Nanobody mutations against a DUF3107 domain-containing protein

The target was a DUF3107 domain-containing protein from Actinomycetes.

Target sequence: MEVKIGVSESSRELVVNSAQSPAEVEALVSTAFAGKDGVLSLEDEKGRKFLIQTAKVSYVEIGPSDPRKVGFATT

Starting nanobody, numbered sequentially rather than by an antibody scheme: QLQLVESGGGLVQAGGSMRLSCAASGFEDILVVGWHRQAPGKQRELVAKIYGGETLDDDSVKGRFTISRDNTKNTVYLQMNSLKVEDTAVYYCAALGFEDGVFRMYWGQGTQVTVSS

Modelled complex:
């Protein structure tokens, strides 16, 4: 699913296609903003890492989960 | 319609103390609240933050500054002791909110702290 990140010093929006669920990404962002390093680190589906200083983040928009991933984990 | 309002800044002599206040209104789901500062010609830097009762501070202010939160008034404080001239900056309150799948950073207008020798 898509995670969109607005950066306060740029008009550019970062888009990360995450393999994690929306709930997992929510927890990861919360932890990054609470942490001492001040860095949000997201990984896309291909293993690429995106590092953004939390002080420079304006917003993080978490997209909907992919419904096709639900069918194998229902029980 | 989140609002952050800082107060308590001003002029203080080196070695002195000062307490900043950040009154937060409209925040139902505040995750992280903190203080940042920006000195002239420098980038904004983290000073201290509080998350769920746990606090973190930057090494440059460790042992001198204390962040705290009054849960009954939704107000965050920064107690600054043993102030140095290099602490001179505009101090900003910041909060991370979460609504409808979106985290947003909210910033106050800032309060000036000037430390004179």
């Amino acid at each position: 699913m898509e995670v969109k990140i607005g950066v306060s010093e740029s008009s550019r929006e970062l888009v990360v296609n995450s393999a994690q669920s929306p709930a997992e990404v929510e927890a990861l962002v919360s932890t990054a903003f609470a942490g001492k390093d001040g860095v949000l680190s997201l990984e896309d589906e291909k293993g690429r890492k995106f590092l953004i200083q939390t002080a420079k983040v304006s917003y993080v928009e978490i997209g909907p989960s992919d419904p096709r991933k639900v069918g194998f984990a229902t029980t | 319609q989140l609002q952050l309002v800082e107060s308590g800044g001003g002029l203080v002599q080196a070695g002195g103390s000062m307490r900043l206040s950040c009154a937060a209104s409209g925040f139902e789901d505040i995750l992280v609240v903190g203080w940042h500062r920006q000195a002239p010609g420098k980038q904004r830097e983290l000073v201290a933050k509080i998350y769920g009762g746990e606090t973190l501070d930057d090494d440059s202010v460790k042992g001198r500054f204390t962040i705290s939160r009054d849960n009954t008034k939704n107000t965050v404080y920064l107690q600054m002791n043993s102030l140095k001239v290099e602490d001179t900056a505009v101090y900003y309150c910041a909060a991370l909110g979460f609504e409808d799948g979106v985290f947003r950073m909210y910033w106050g207008q800032g309060t000036q702290v000037t430390v004179s020798s």

Nothing here was measured; every structure and every effect on binding was predicted.

Candidate 1 changed the binder's Y to D at position 51, F to N at 98 and R to N at 104. Benchmarked against the starting baseline, it ranked far lower for predicted binding and was dropped. The original side chains had rested against target A34, E26 and Y59, respectively. The mutant could not be placed reliably, so loss of that packing with shorter polar residues was only a possible cause.

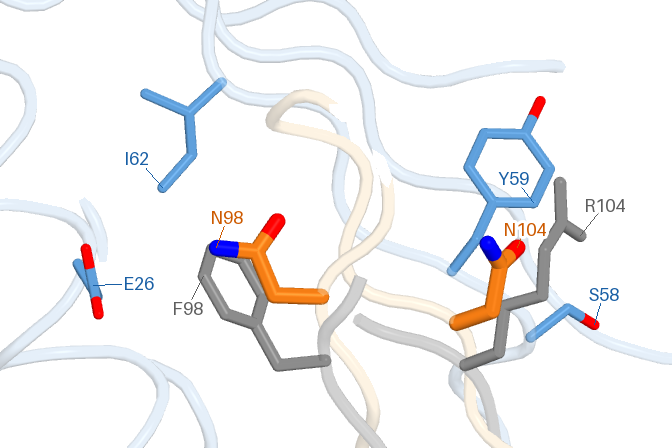
R to N at 104 and F to N at 98 near target E26, S58, Y59 and I62, with old side chains gray, new ones orange and target residues blue. Here and below, any dashes link polar atoms that lie close in one sampled model; the text goes by what most predictions agree on, which may be fewer bonds.

Candidate 2 carried L to V at position 31 and E to N at 54. Its predicted affinity improved, and it became the baseline. In CDR1, L31 had only grazed S30 on the target helix, whereas the shorter valine settled against it, as did binder Y51. Neither residue at 54 made steady contact. A closer fit to the helix seemed plausible, though neither mutation could be credited alone.

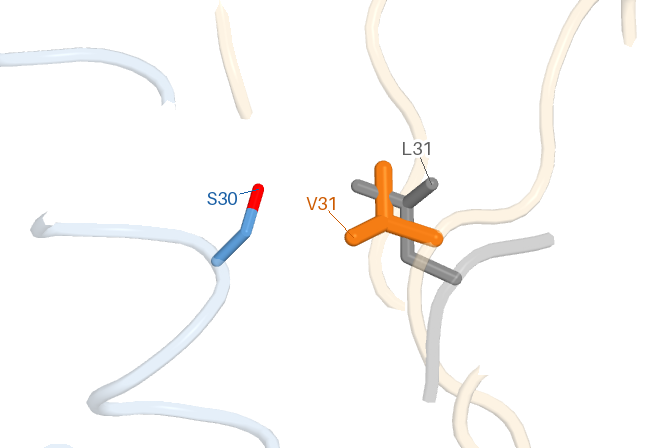
L to V at 31 beside target S30.

Candidate 3 combined K to D at position 49, Y to F at 51 and D to E at 100. In short, the prediction was much worse, and the baseline stood. In CDR2, K49 had hydrogen-bonded to the backbone of target F33 and G35, where the helix gave way to a loop. Aspartate, short and unable to donate to backbone carbonyls, lost both bonds, a likely cost. Binder F51 kept the packing on target S30 and A34, and position 100 still had no steady partner.

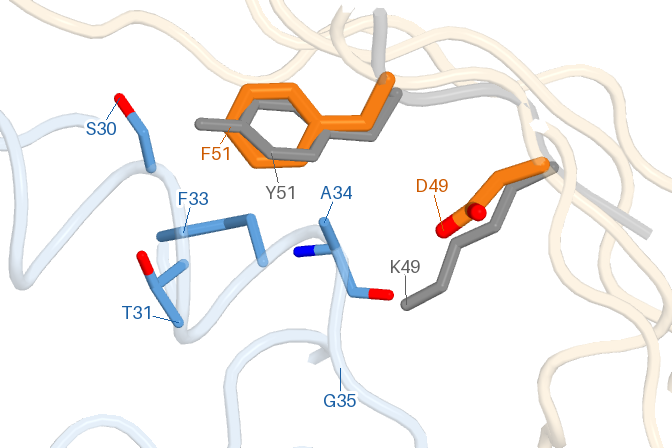
K to D at 49 and Y to F at 51 near target S30, F33, A34 and G35.

Candidate 4 introduced D to Y at position 57, G to H at 97 and E to R at 99. With these in the binder, predicted affinity rose, and all three were carried forward. Binder Y57 merely brushed target K36, the two CDR3 positions made no lasting contact before or after, and binder V32 lost its packing on target A34. The contacts did not explain the gain.

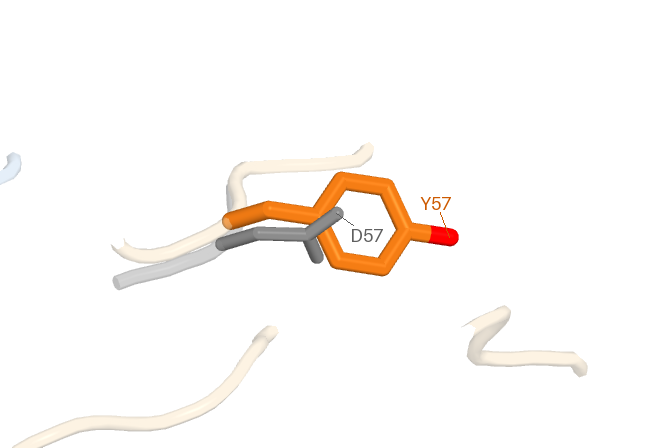
D to Y at 57, with no target residue close enough to draw.

Candidate 5 changed F to L at position 98, V to I at 102 and M to W at 105. On a quick pass, the set seemed to hurt predicted binding badly, and it was discarded. These CDR3 positions still lay against target E26, E61 and F33, respectively, and binder W105 kept the backbone hydrogen bond to target S58. Tryptophan may have fitted less comfortably than flexible methionine, but the unchanged contacts left the cause open.

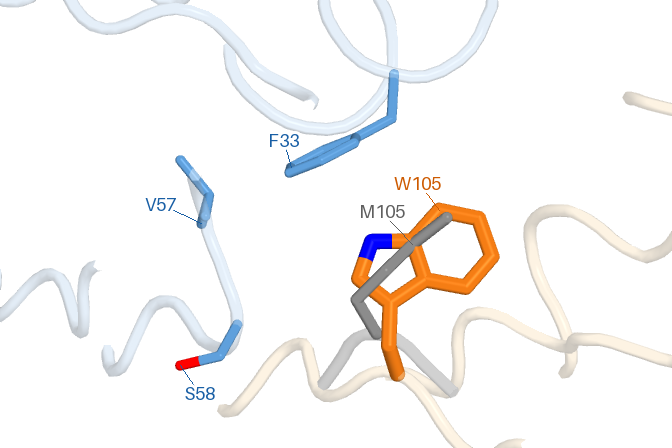
M to W at 105 beside target F33, V57 and S58.

Candidate 6 carried K to W at position 49, L to V at 96 and R to S at 104. The mutations severely compromised predicted affinity and were not kept. Binder K49 had bonded to the helix end, while L96 had leaned on target F33 and binder R104 on target Y59. No trustworthy complex emerged, so the missing amine and the shortened side chains all remained suspects.

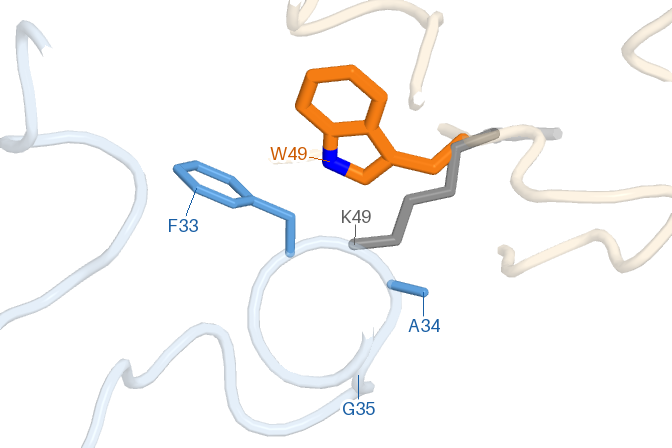
K to W at 49 near target F33, A34 and G35.

Candidate 7 combined K to R at position 49, Y to H at 51 and L to M at 56. It ranked below the baseline for predicted binding and was set aside. Arginine kept the positive charge but bonded to the backbone of target A34 instead of F33 and G35. Binder H51 still met target S30 and A34, and binder M56 still met target K36. This suggested that the geometry of lysine mattered as well as its charge.

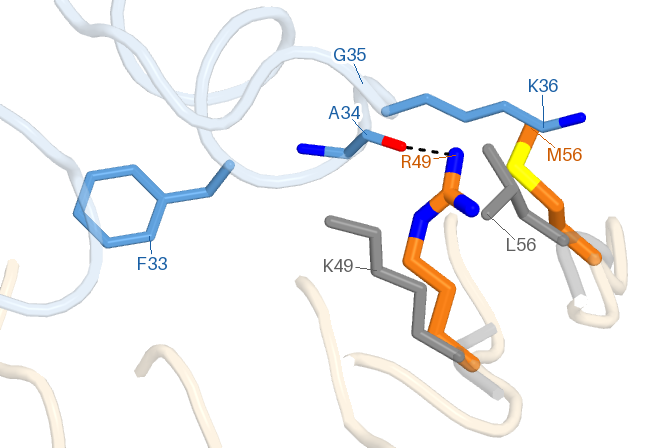
K to R at 49 and L to M at 56 near target F33, A34, G35 and K36.

Candidate 8 changed L to Y at position 56, V to N at 102 and M to I at 105. Predicted affinity was heavily compromised, leaving the baseline in place. Packing faded to glancing contact between binder position 56 and target K36, and between position 102 and target E61. Binder D59 also lost its salt bridge to target K36. Binder I105 kept methionine's contacts and added packing on target S58, so the other two sites looked the likelier trouble.

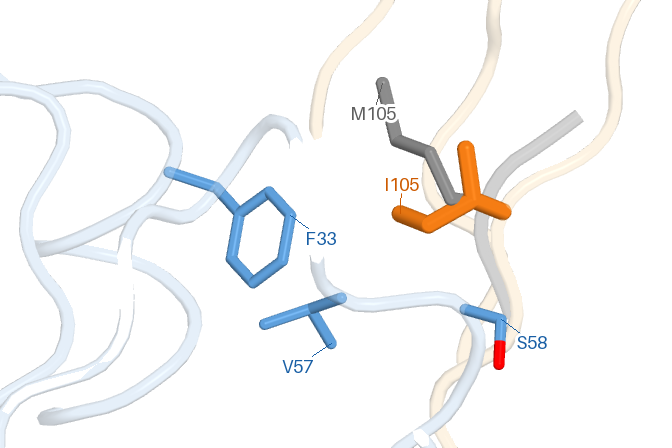
M to I at 105 beside target F33, V57 and S58.

Candidate 9 introduced Y to L at position 51, L to D at 96 and G to Y at 101. The computed verdict was far worse, and none was retained. The old residues had engaged the target at S30 and A34, at F33 and at the I62 backbone, respectively; the new arrangement was too uncertain to read. Burying a carboxylate against the ring of target F33 would plausibly have been costly.

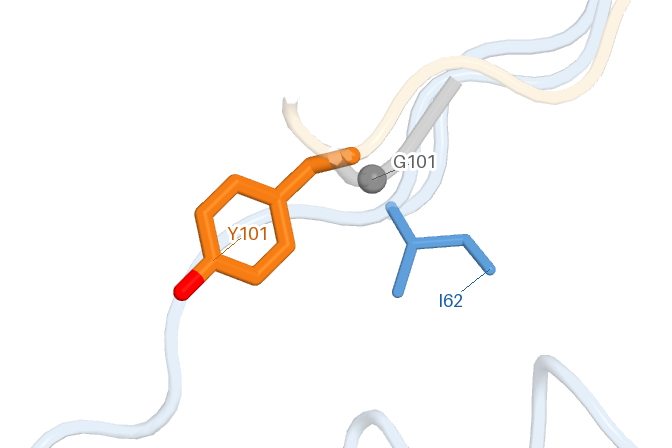
G to Y at 101 beside target I62.

Candidate 10 paired K to M at position 49 with R to Y at 104. Once they were in the binder, expected affinity fell sharply, and the baseline held. Methionine resembled lysine in shape but lacked its amine, and the bonds to target F33 and G35 disappeared. Binder V32 shifted from target F33 to A34, while binder Y104 preserved the packing on target Y59. The lost hydrogen bonds offered the simplest explanation.

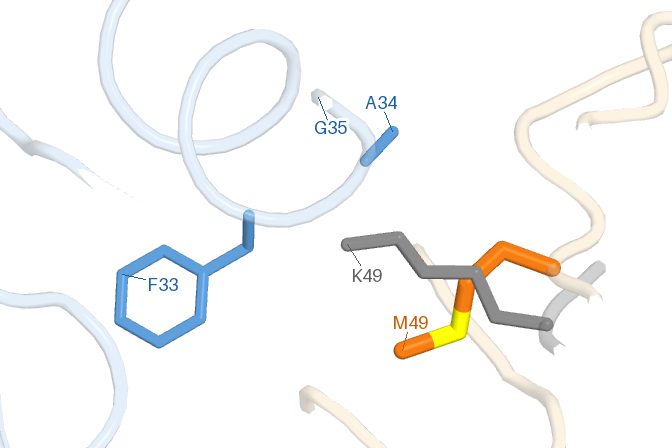
K to M at 49 near target F33, A34 and G35.

Candidate 11 carried V to L at position 31 and L to D at 56. At first reading, the pair appeared very harmful to modelled binding, and it was dropped. Either residue at 31 only skimmed target S30. Binder D56 lay against target K36 but formed no salt bridge, and binder D59 lost its own, although binder K49 gained a bond to the target A34 backbone. Position 56 perhaps suited a nonpolar partner for the hydrocarbon stem of target K36.

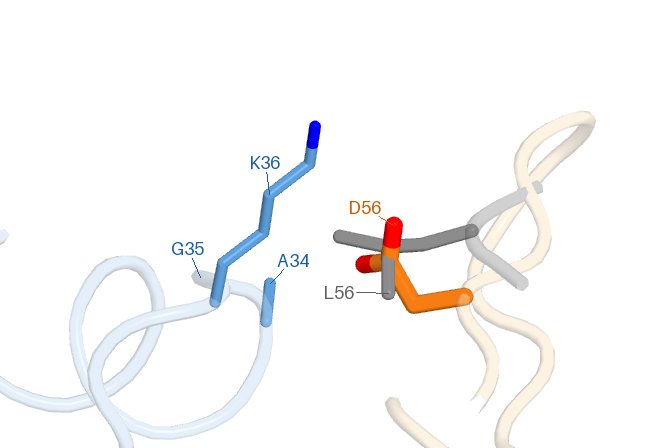
L to D at 56 near target A34, G35 and K36.

Candidate 12 combined V to L at position 31, L to T at 96 and M to L at 105. These mutations weakened predicted affinity and were not adopted. Binder L31 had no steady contact with target S30, and binder K49 stopped packing on target A34. Positions 96 and 105 still met target F33, and new packing joined binder L105 to target A55, binder V32 to target A34, and binder F103 to target S30 and F33. Wider contact evidently did not guarantee a better fit.

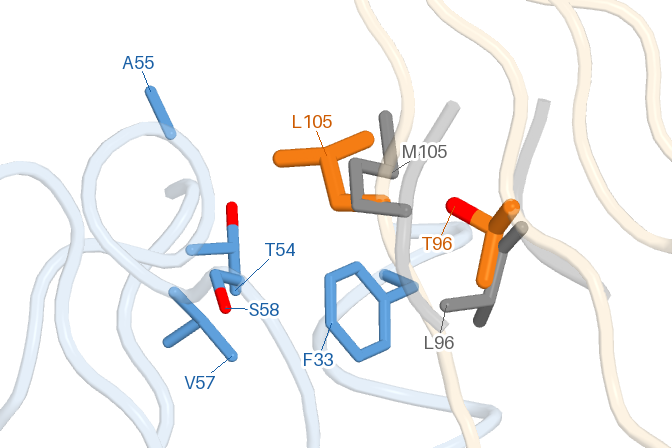
M to L at 105 and L to T at 96 near target F33, A55, V57 and S58.

Candidate 13 changed L to Y at position 96 and G to H at 101. Set against the baseline, it placed far lower for predicted binding and went no further. Tyrosine still rested on target F33, and histidine preserved the backbone bond to target I62. A bulkier, more polar residue may have suited position 96 poorly, but the contacts did not account for the drop.

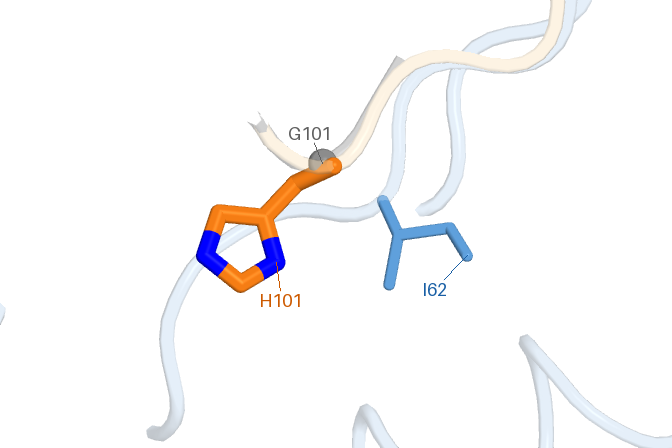
G to H at 101 beside target I62.

Candidate 14 paired Y to H at position 51 with F to N at 98. Its computed affinity was reduced, so the baseline stayed. Histidine held on to target A34 but lost S30, asparagine scarcely reached target E26, and binder V102 came away from target E61. The smaller, more polar side chains probably covered the helix less well than the original rings.

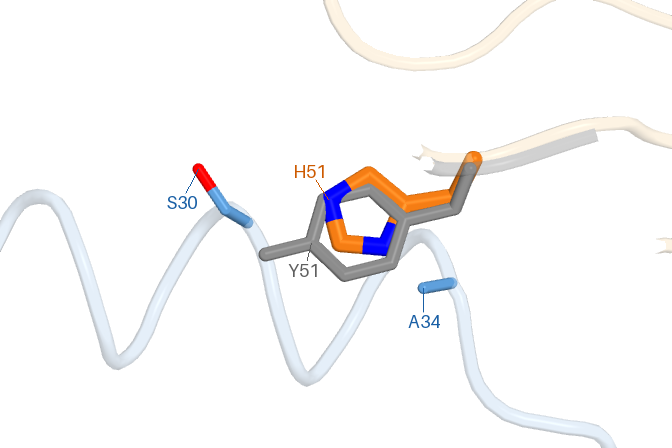
Y to H at 51 near target S30 and A34.

Candidate 15 introduced L to Q at position 56, V to N at 102 and R to V at 104. Summed up, the prediction was much worse, and the set was discarded. Glutamine stayed against target K36, though the salt bridge from binder D59 vanished. Positions 102 and 104, previously seated on target E61 and Y59, now only grazed that strand. Looser packing along it may have contributed.

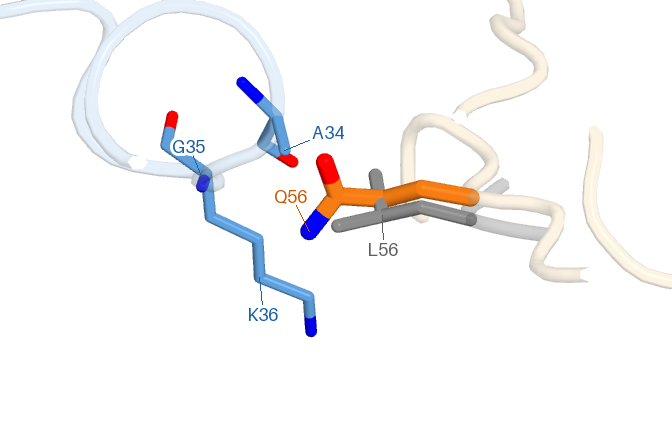
L to Q at 56 near target A34, G35 and K36.

Candidate 16 combined Y to G at position 51, G to F at 101 and V to I at 102. Putting them into the binder raised predicted affinity, making this the baseline. Phenylalanine kept glycine's backbone bond to target I62 and added hydrophobic packing on that residue, while isoleucine remained against target E61. Binder G51 gave up target S30 and hardly touched A34, but binder V32 regained its packing there. The added nonpolar contact may have outweighed the losses, which included the salt bridge from binder D59 to target K36, though no mutation was isolated.

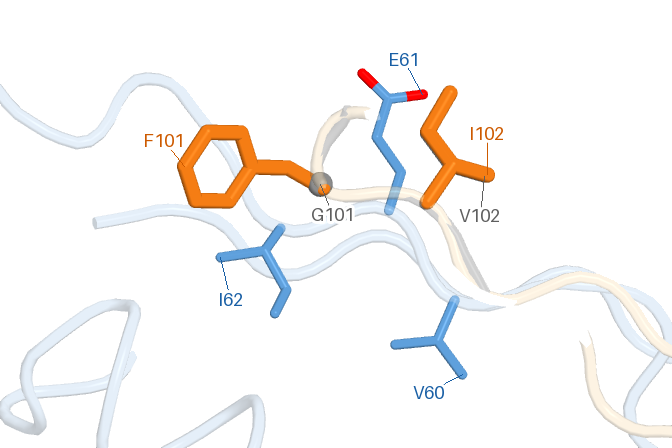
G to F at 101 and V to I at 102 along target V60, E61 and I62.

Candidate 17 carried G to M at position 51 and F to I at 103. A quick look indicated severe harm to predicted binding, and both were dropped. Binder F103 had spanned target E26 and V29 on the helix and V60 and I62 on the strand, with a backbone bond to V60. Isoleucine may have been too small to bridge them, but no dependable complex was obtained, and the added bulk at 51, near target A34, could also have mattered.

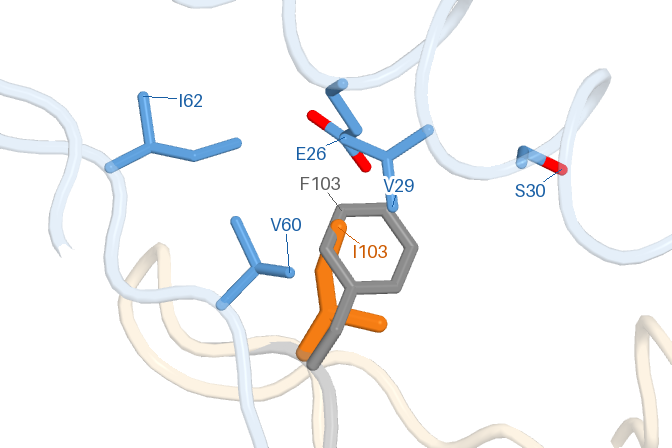
F to I at 103 among target E26, V29, S30, V60 and I62.

Candidate 18 changed G to F at position 51, N to G at 54 and L to F at 96. The mutations lowered predicted affinity, and the baseline was kept. Binder F51 packed against target A34, while position 54 lost its faint contact there. Binder F96 reached target V29 as well as F33, and binder M105 gained packing on target S58. These mostly added contacts did not explain the decline.

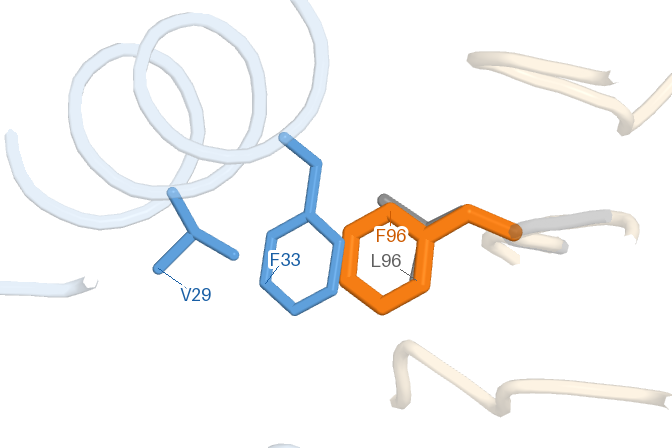
L to F at 96 beside target V29 and F33.

The best design overall was candidate 16, whose predicted binding ranked far above the start and whose interface was modelled with confidence. It retained binder V31 and N54 from candidate 2, Y57, H97 and R99 from candidate 4, and its own G51, F101 and I102.

Final sequence: QLQLVESGGGLVQAGGSMRLSCAASGFEDIVVVGWHRQAPGKQRELVAKIGGGNTLYDDSVKGRFTISRDNTKNTVYLQMNSLKVEDTAVYYCAALHFRDFIFRMYWGQGTQVTVSS

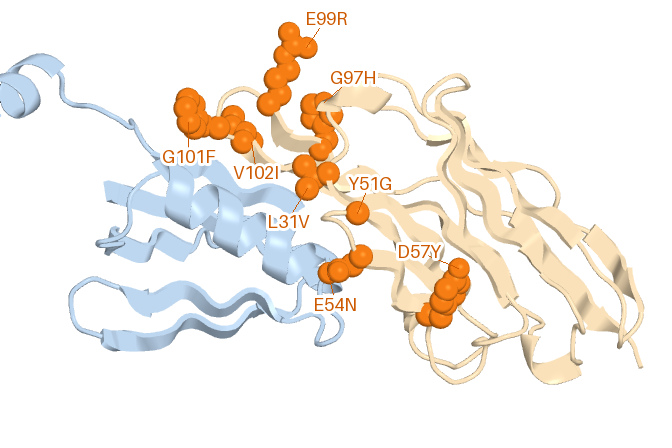
The whole final complex, with the target pale blue, the binder pale orange and side chains differing from the start as orange spheres.

The predictions favored a CDR3 running along the target strand, with backbone bonds from binder positions 101, 103 and 105 to target I62, V60 and S58. The preferred side chains were nonpolar: phenylalanine at 98, 101 and 103, valine or isoleucine at 102, and leucine at 96 with methionine at 105 against target F33. Along the helix and the following loop, they favored valines at binder positions 31 and 32, a lysine at 49 reaching the backbone of target F33 and G35, and a leucine at 56 beside target K36. The binder's ring at 51 and its D59 salt bridge were dispensable in the final combination.

The predictions disfavored every candidate that replaced binder K49, L56, L96, F98, F103, R104 or M105, although R104 was not among the final contacts. Removing the amine at 49 and putting polar residues at 56, 96, 98 or 102 looked especially worth avoiding. Because mutations always came in groups, each single-position preference remained an inference.